Reshaping an antibody against an NTF2 family protein

The starting design is an antibody Fv that lies across the helices and strands of a nuclear transport factor 2 (NTF2) family protein from Streptomycetaceae. All structures and binding changes here come from a model's assessment of each interface, not from experiments.

Target: MGMDQVALEAALHDAEQRLQAAVRSGDAQALDLLLDDRVIYTGPDGSTMTKEEDLGAHRSRTLAVEVFDQQDLHVTVVDSTGITRVLAGLEGTAGGHPFKARLRYTRTWIHADGTWRVLAAHASAVPDLG

Starting design: VH: QVQLKQSDAELVKPGASVKISCKASGYTFTDYNMHWVKQKPEQGLDWIGYILTYSGYAKYNEKFKDKVTLTADKSSSTASMHLNSLTSEDSAVYFCKRGSFTDDYWGQGTTLTVSS VL: DILMTQSHKFMSTSVGDRVSITCKASQDIKKDLAWYQQKPGRSPKVLIYSRSKRHTGVPDRFTGSGSGTDFTLTISNVQSEDLTDYFCQQYLEYPYTFGVGTKLELK

Predicted structure:
Amino acid sequence: MGMDQVALEAALHDAEQRLQAAVRSGDAQALDLLLDDRVIYTGPDGSTMTKEEDLGAHRSRTLAVEVFDQQDLHVTVVDSTGITRVLAGLEGTAGGHPFKARLRYTRTWIHADGTWRVLAAHASAVPDLG
Amino acid sequence: QVQLKQSDAELVKPGASVKISCKASGYTFTDYNMHWVKQKPEQGLDWIGYILTYSGYAKYNEKFKDKVTLTADKSSSTASMHLNSLTSEDSAVYFCKRGSFTDDYWGQGTTLTVSS
Amino acid sequence: DILMTQSHKFMSTSVGDRVSITCKASQDIKKDLAWYQQKPGRSPKVLIYSRSKRHTGVPDRFTGSGSGTDFTLTISNVQSEDLTDYFCQQYLEYPYTFGVGTKLELK
């Protein structure tokens, strides 16, 4: 049994929760610590954002995620690579326009220097019906 | 229609173990966490933990980690909570709740009475 | 653990009144607060999430407000069906924690 594996999985679960809380509060400082400088986020429409663009959107409130409601979470760790898959209901405003969506995120994380940081993320829209 | 049907009320003796089940229908079981909540009349509500129904990974409130084991059976769409070494402090109503605030679905509750 | 305190276990009111139920968190919980209603023998039902957002189907006489550590559920024009139990809950961090509840009863 790999004690490092169990600890890394627990830490990734906690990092995912800290990321979600930072997103709900628009806490760009917390996000900065959770995102690798190389991160690219790909949205449900195929558009992309760099780390600088993502942090900028939160700081300016041009993206305000008021609700990030985790419905399910899957955590996988292989060596220093982590994957979180999150099904969530989101509500907020983007560019002054309200939105409400159910999204499935896949986030790829890297563990380095004792911490998990997001290296890539993608969101796809999913139907709200069961 | 989303439904969470919990097992019937239990009357058990101190020191025994019990399993409370929560059968889900009307949605894809593995798409949602299942949370468990304990309610005593004089003490209000306690969050016990949740289970990731896809993987079987469970996260526990520390105060329940030695009392409770959470499981999920994908083939029967049933989440279960096992309580061991029962005492009178375990007498309560226990609820399962699908893991979303924006979709508010609870089981009907299962009353556990631990009495000698 | 974040302690959620509802200072009034019981509150008396009359139909048609305006009543405010308070909840205090032991630390800043941002807007990660929910309010629940529970009728005797029934499961809890979410009324308010994200501090002030009404859940689908909740009448607009229920409003949530507050900041940081101090939160309020206000019921305007109290109806007879509103005379029941109300709980606050934080979901900023695990373990999720609840207030002990406030029972709203007829004066």

Numbering runs sequentially along each chain, with HC and LC marking the antibody's heavy and light chains. The HC loops follow the target strand from D69 to H74 and reach over to helix residue H13. The LC meets the target's Q17 and R24 on the helical side, and E66, V67 and E91 on the strands.

What does HC Y50→S do in CDR-H2? Prediction: it is expected to reduce affinity sharply. The tyrosine hydrogen-bonds to the target's H13, whereas the serine mutant has no reliable binding pose. Serine keeps a hydroxyl but has neither the reach nor the bulk of the ring, so it may leave a gap.

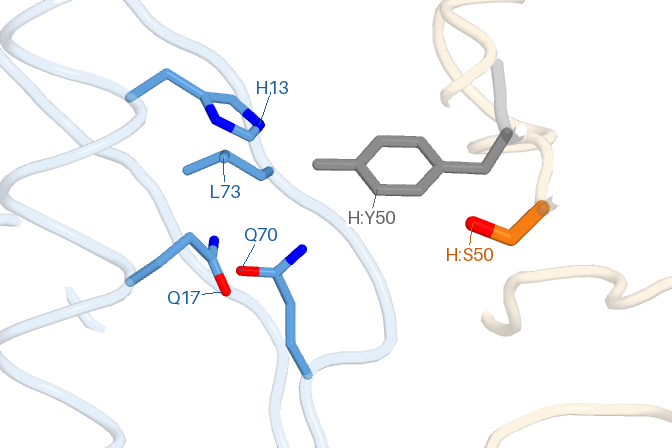
HC Y50→S, with the old side chain in gray, the new one in orange and target residues H13, Q17, Q70 and L73 in blue. Throughout, dashed lines are the polar contacts of just the one model drawn; a bond that most other predictions lack is treated as absent in the text.

How about HC N33→Y + LC Y49→N? Prediction: a large drop in affinity is expected. HC N33, in CDR-H1, pairs backbone to backbone with the target's Q71. LC Y49, a framework residue, rests on the target's V67 and E91 and hydrogen-bonds to the latter. The model cannot place the mutant with confidence, and either substitution could be responsible.

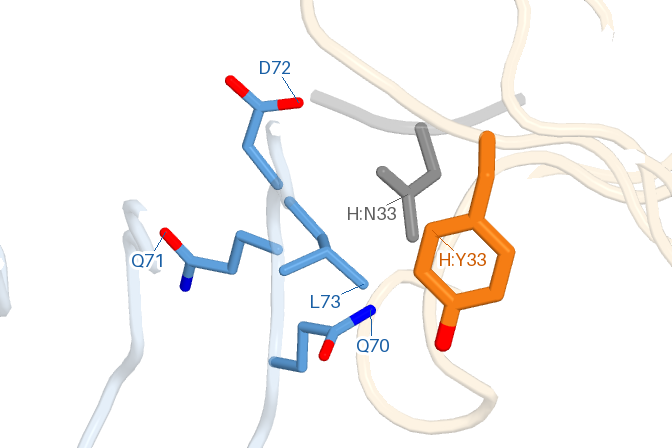
HC N33→Y beside target residues Q70 to L73.

What happens with HC F101→I in CDR-H3? Prediction: affinity should stay about the same. Isoleucine lies against the target's D69 as phenylalanine does, and adds a backbone hydrogen bond to it. An aromatic ring seems unnecessary here. The starting design remains the best design so far.

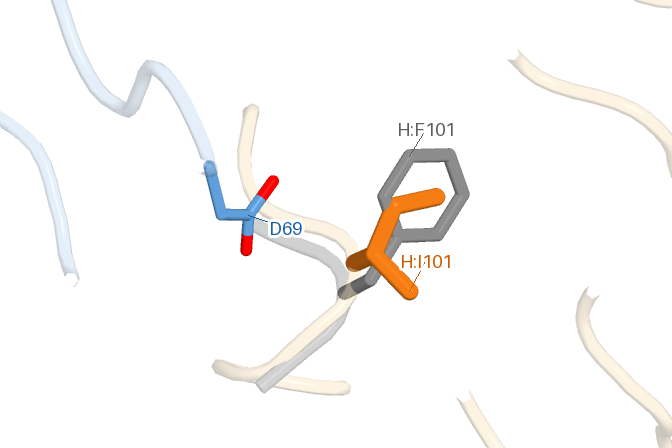
HC F101→I next to target D69.

And LC D32→W, in CDR-L1? Prediction: this is expected to reduce affinity greatly. The aspartate sits against the target's R24 and forms a salt bridge with it. Tryptophan removes that charge and demands far more room, which probably explains why no convincing pose emerges.

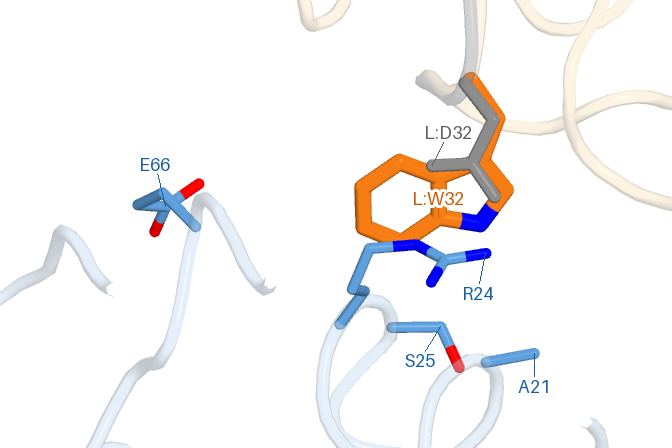
LC D32→W laid onto the earlier design's pose, with target A21, R24, S25 and E66.

What comes of HC D31→H + HC L52→W? Prediction: much weaker binding is expected. In the starting design, D31 of CDR-H1 forms a salt bridge with the target's R104, and L52 of CDR-H2 contacts the target's L73. The mutant's placement is uncertain. Lost charge and crowding are both plausible causes, and this pair cannot separate them.

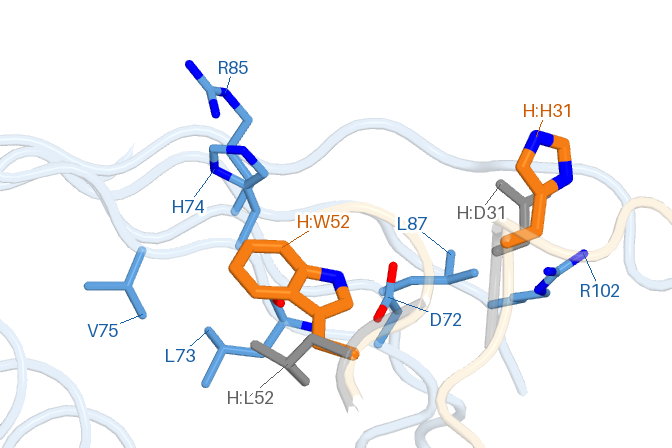
HC D31→H + HC L52→W laid onto the earlier design's pose, with target residues including D72, L73, H74 and R102.

What does HC N33→Y do by itself? Prediction: it too is expected to reduce affinity steeply, again leaving no dependable pose. Tyrosine could in principle make the same backbone bond to the target's Q71, but its ring may keep the loop from getting close enough. This substitution is sufficient to explain the earlier double mutant, so the effect of LC Y49→N stays unknown.

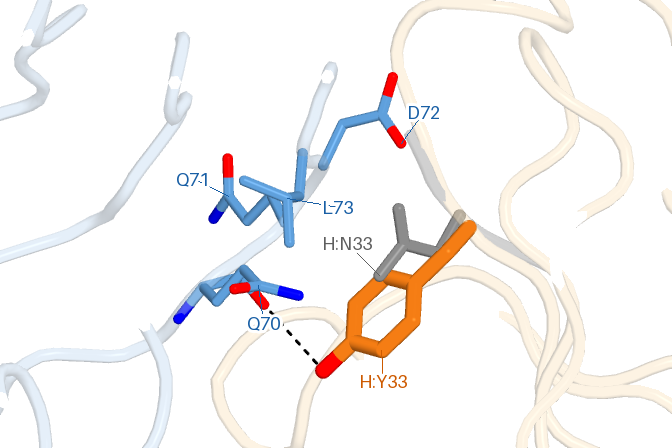
HC N33→Y alone, near target Q70, Q71, D72 and L73.

Next door, how does HC Y32→P fare? Prediction: expected affinity falls a long way. The tyrosine leans on the target's Q71 and R102 and hydrogen-bonds to R102, while the proline mutant finds no settled position. Proline gives up the aromatic ring and constrains the backbone, perhaps disturbing the neighbouring bond from HC N33 too.

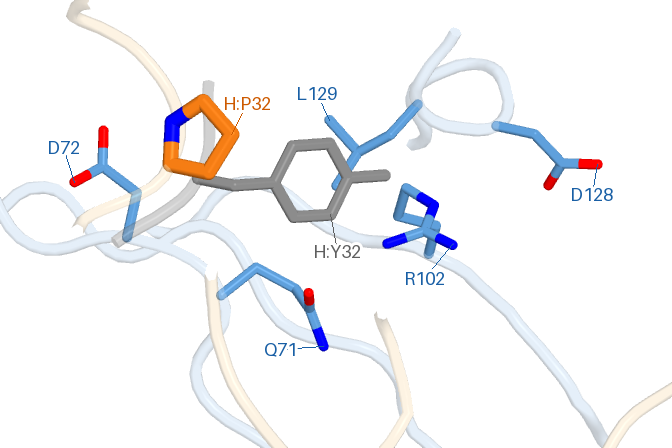
HC Y32→P with target residues including Q71, D72 and R102.

What about LC K53→R in CDR-L2? Prediction: it is expected to enhance affinity, and the mutant becomes the best design so far. Arginine keeps lysine's contacts with the target's E66 and V67 and its salt bridge to E91. It also packs against E91, though that small difference may not explain the gain. Meanwhile, the bond from HC Y50 to the target's H13 disappears, suggesting that the serine mutant suffered from more than losing that bond.

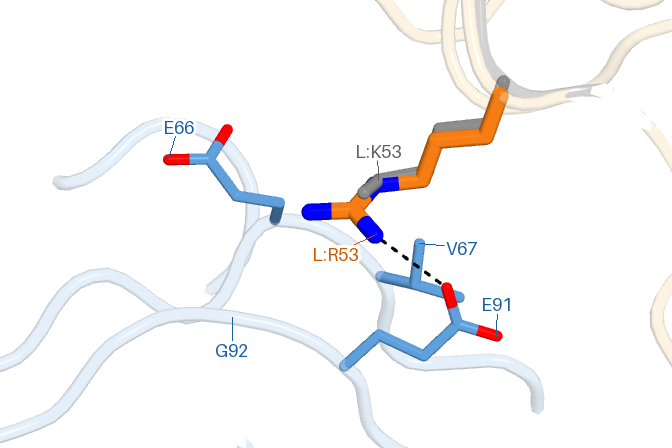
LC K53→R among target E66, V67, E91 and G92.

On this new background, what does HC N33→F + HC T102→H do? Prediction: a severe loss of affinity is expected. N33 now hydrogen-bonds to the target backbone at both Q71 and L73, and T102, in CDR-H3, bonds through its own backbone to the target's D69. No trustworthy pose remains after the change. Phenylalanine may crowd the strand as tyrosine seems to, but the histidine could also contribute.

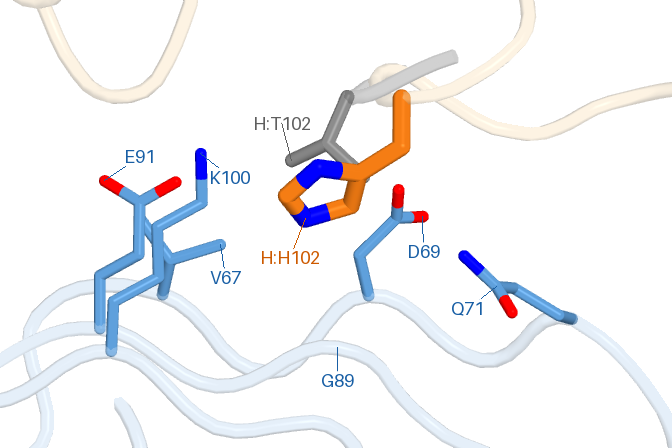
HC T102→H with target residues including V67, D69, Q71 and E91.

How does HC T102→M + LC S50→V turn out? Prediction: the pair is expected to reduce affinity. Methionine trades the backbone bond to the target's D69 for packing on V67 and D69. Valine, in CDR-L2, trades serine's bond to the target's E66 backbone for packing on E66 and V67. LC R53 gains a salt bridge to E66, but HC F101 loses its backbone bond to D69, and LC K31 and D32 each lose a contact with the target's R24. Extra hydrophobic contact appears a poor substitute for these polar bonds.

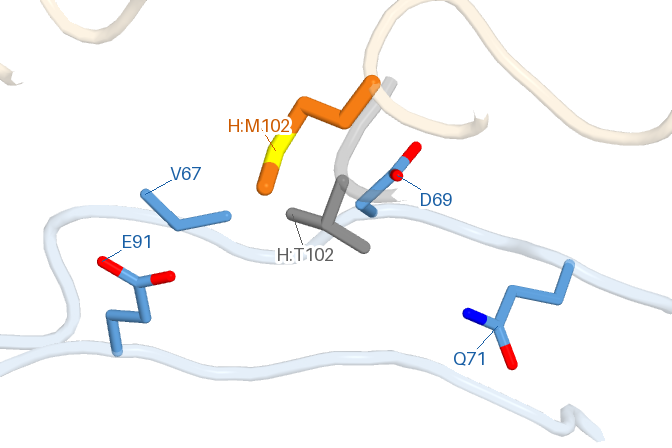
HC T102→M with target V67, D69, Q71 and E91.

What if the substitutions are HC F101→Y + HC T102→H? Prediction: affinity is expected to fall substantially. Tyrosine touches the target's V67 and D69, and histidine contacts and hydrogen-bonds to D69, yet both positions lose their backbone bonds to that aspartate. Its carboxylate may be best held by the loop's backbone, an arrangement this bulkier pair seems to upset.

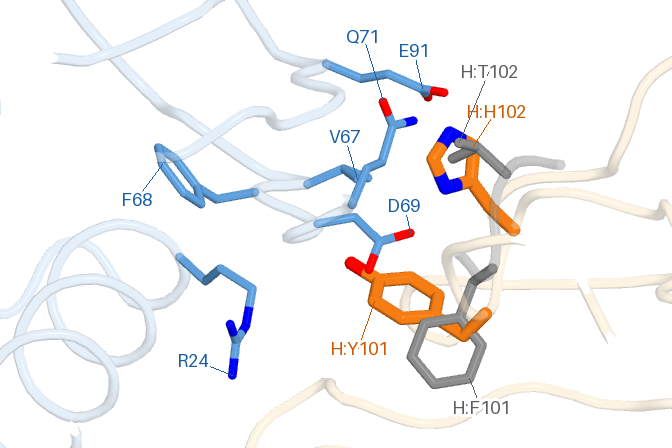
HC F101→Y + HC T102→H with target residues including V67, F68 and D69.

What does HC N33→D bring? Prediction: it is expected to enhance affinity, and it joins LC R53 in the best design so far. Aspartate retains the backbone pairing with the target's Q71, gives up the bond to L73 and gains one to Q70. It also sits against the target's D72, a potentially repulsive neighbour. Being about the size of asparagine, it probably fits where rings do not, and the new bond may outweigh the like charges.

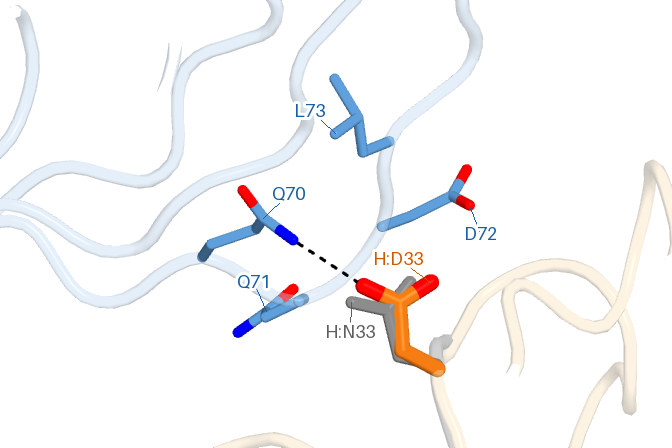
HC N33→D alongside target Q70, Q71, D72 and L73.

What is the effect of LC R53→L? Prediction: little change in affinity is expected, and arginine stays. Leucine only grazes the target's V67 and E91, with no salt bridge and no packing on E66. The contacts do not explain why this costs so little, but it argues against crediting arginine's earlier gain to the salt bridge.

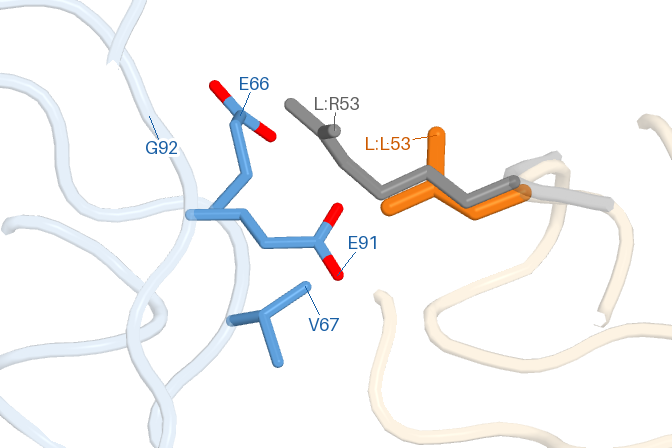
LC R53→L near target E66, V67, E91 and G92.

How about HC Y54→N + LC E93→I? Prediction: together they are expected to enhance affinity, and both enter the best design so far. In CDR-H2, tyrosine simply rests on the target's H74. Asparagine keeps that contact and hydrogen-bonds to D72, H74 and the L73 backbone, as suits an amide that can both donate and accept. LC position 93, in CDR-L3, has no consistent target contact before or after. The asparagine is the likelier source of the gain, although neither substitution is tested alone.

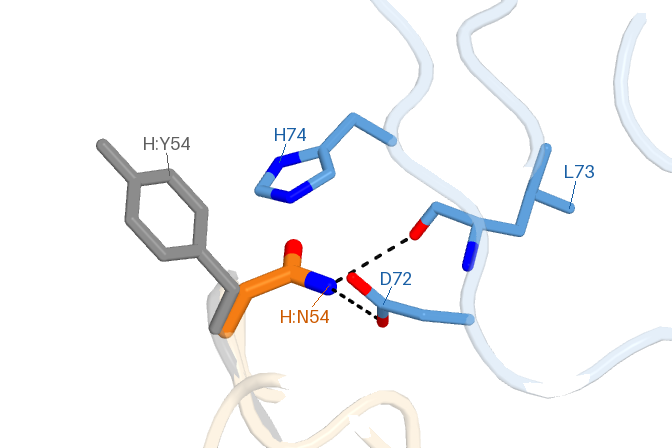
HC Y54→N beside target D72, L73 and H74.

What follows from HC F101→W + LC K31→R? Prediction: affinity is expected to be roughly unchanged, so neither is kept. Tryptophan holds the backbone bond to the target's D69 but loses the packing. Arginine, in CDR-L1, preserves lysine's contact and salt bridge with the target's E66 but drops its bond to the R24 backbone. Elsewhere, LC R53 gains a salt bridge to E66, HC D33 is no longer close to the target's D72, and HC N54 loses its bonds to D72 and H74. These shifts may cancel out.

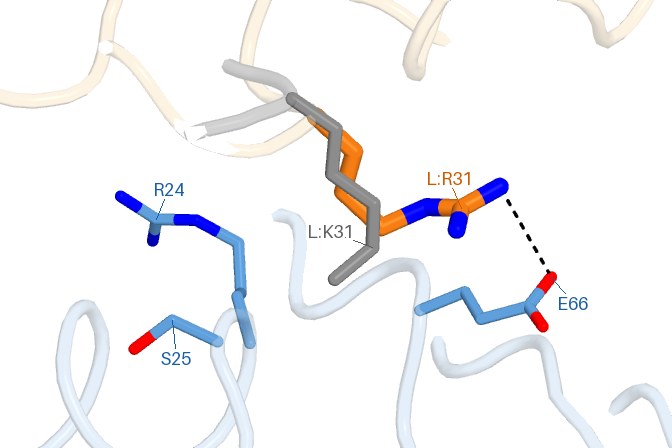
LC K31→R with target R24, S25 and E66.

The best design overall carries HC N33→D + HC Y54→N + LC K53→R + LC E93→I. It has a confidently modelled interface and is predicted to bind much more strongly than the starting design.

Final design: VH: QVQLKQSDAELVKPGASVKISCKASGYTFTDYDMHWVKQKPEQGLDWIGYILTNSGYAKYNEKFKDKVTLTADKSSSTASMHLNSLTSEDSAVYFCKRGSFTDDYWGQGTTLTVSS VL: DILMTQSHKFMSTSVGDRVSITCKASQDIKKDLAWYQQKPGRSPKVLIYSRSRRHTGVPDRFTGSGSGTDFTLTISNVQSEDLTDYFCQQYLIYPYTFGVGTKLELK

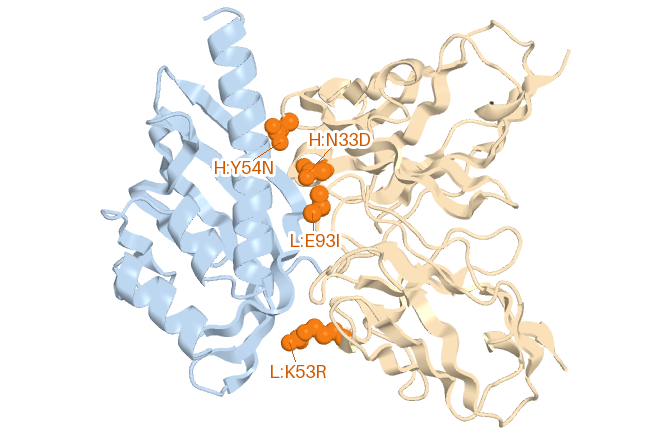
The final complex, with the target in pale blue, the antibody in pale orange and the side chains that differ from the start as orange spheres.

For this target, the predictions favor compact polar residues along the strand from D69 to H74. That means aspartate at HC 33 to engage Q70 and Q71, probably asparagine at HC 54 for D72 through H74, and HC S100 and T102 in a loop whose backbone bonds to D69. They also favor keeping the tyrosines at HC 32 and 50, and the aspartate at LC 32 opposite the target's R24. There is more freedom at HC 101, where isoleucine matches phenylalanine, and at LC 53, where arginine beats lysine and leucine does about as well as arginine. They disfavor aromatic rings at HC 33, tryptophan at LC 32, proline at HC 32, and combinations that exchange the backbone bonds to the target's D69 for bulk.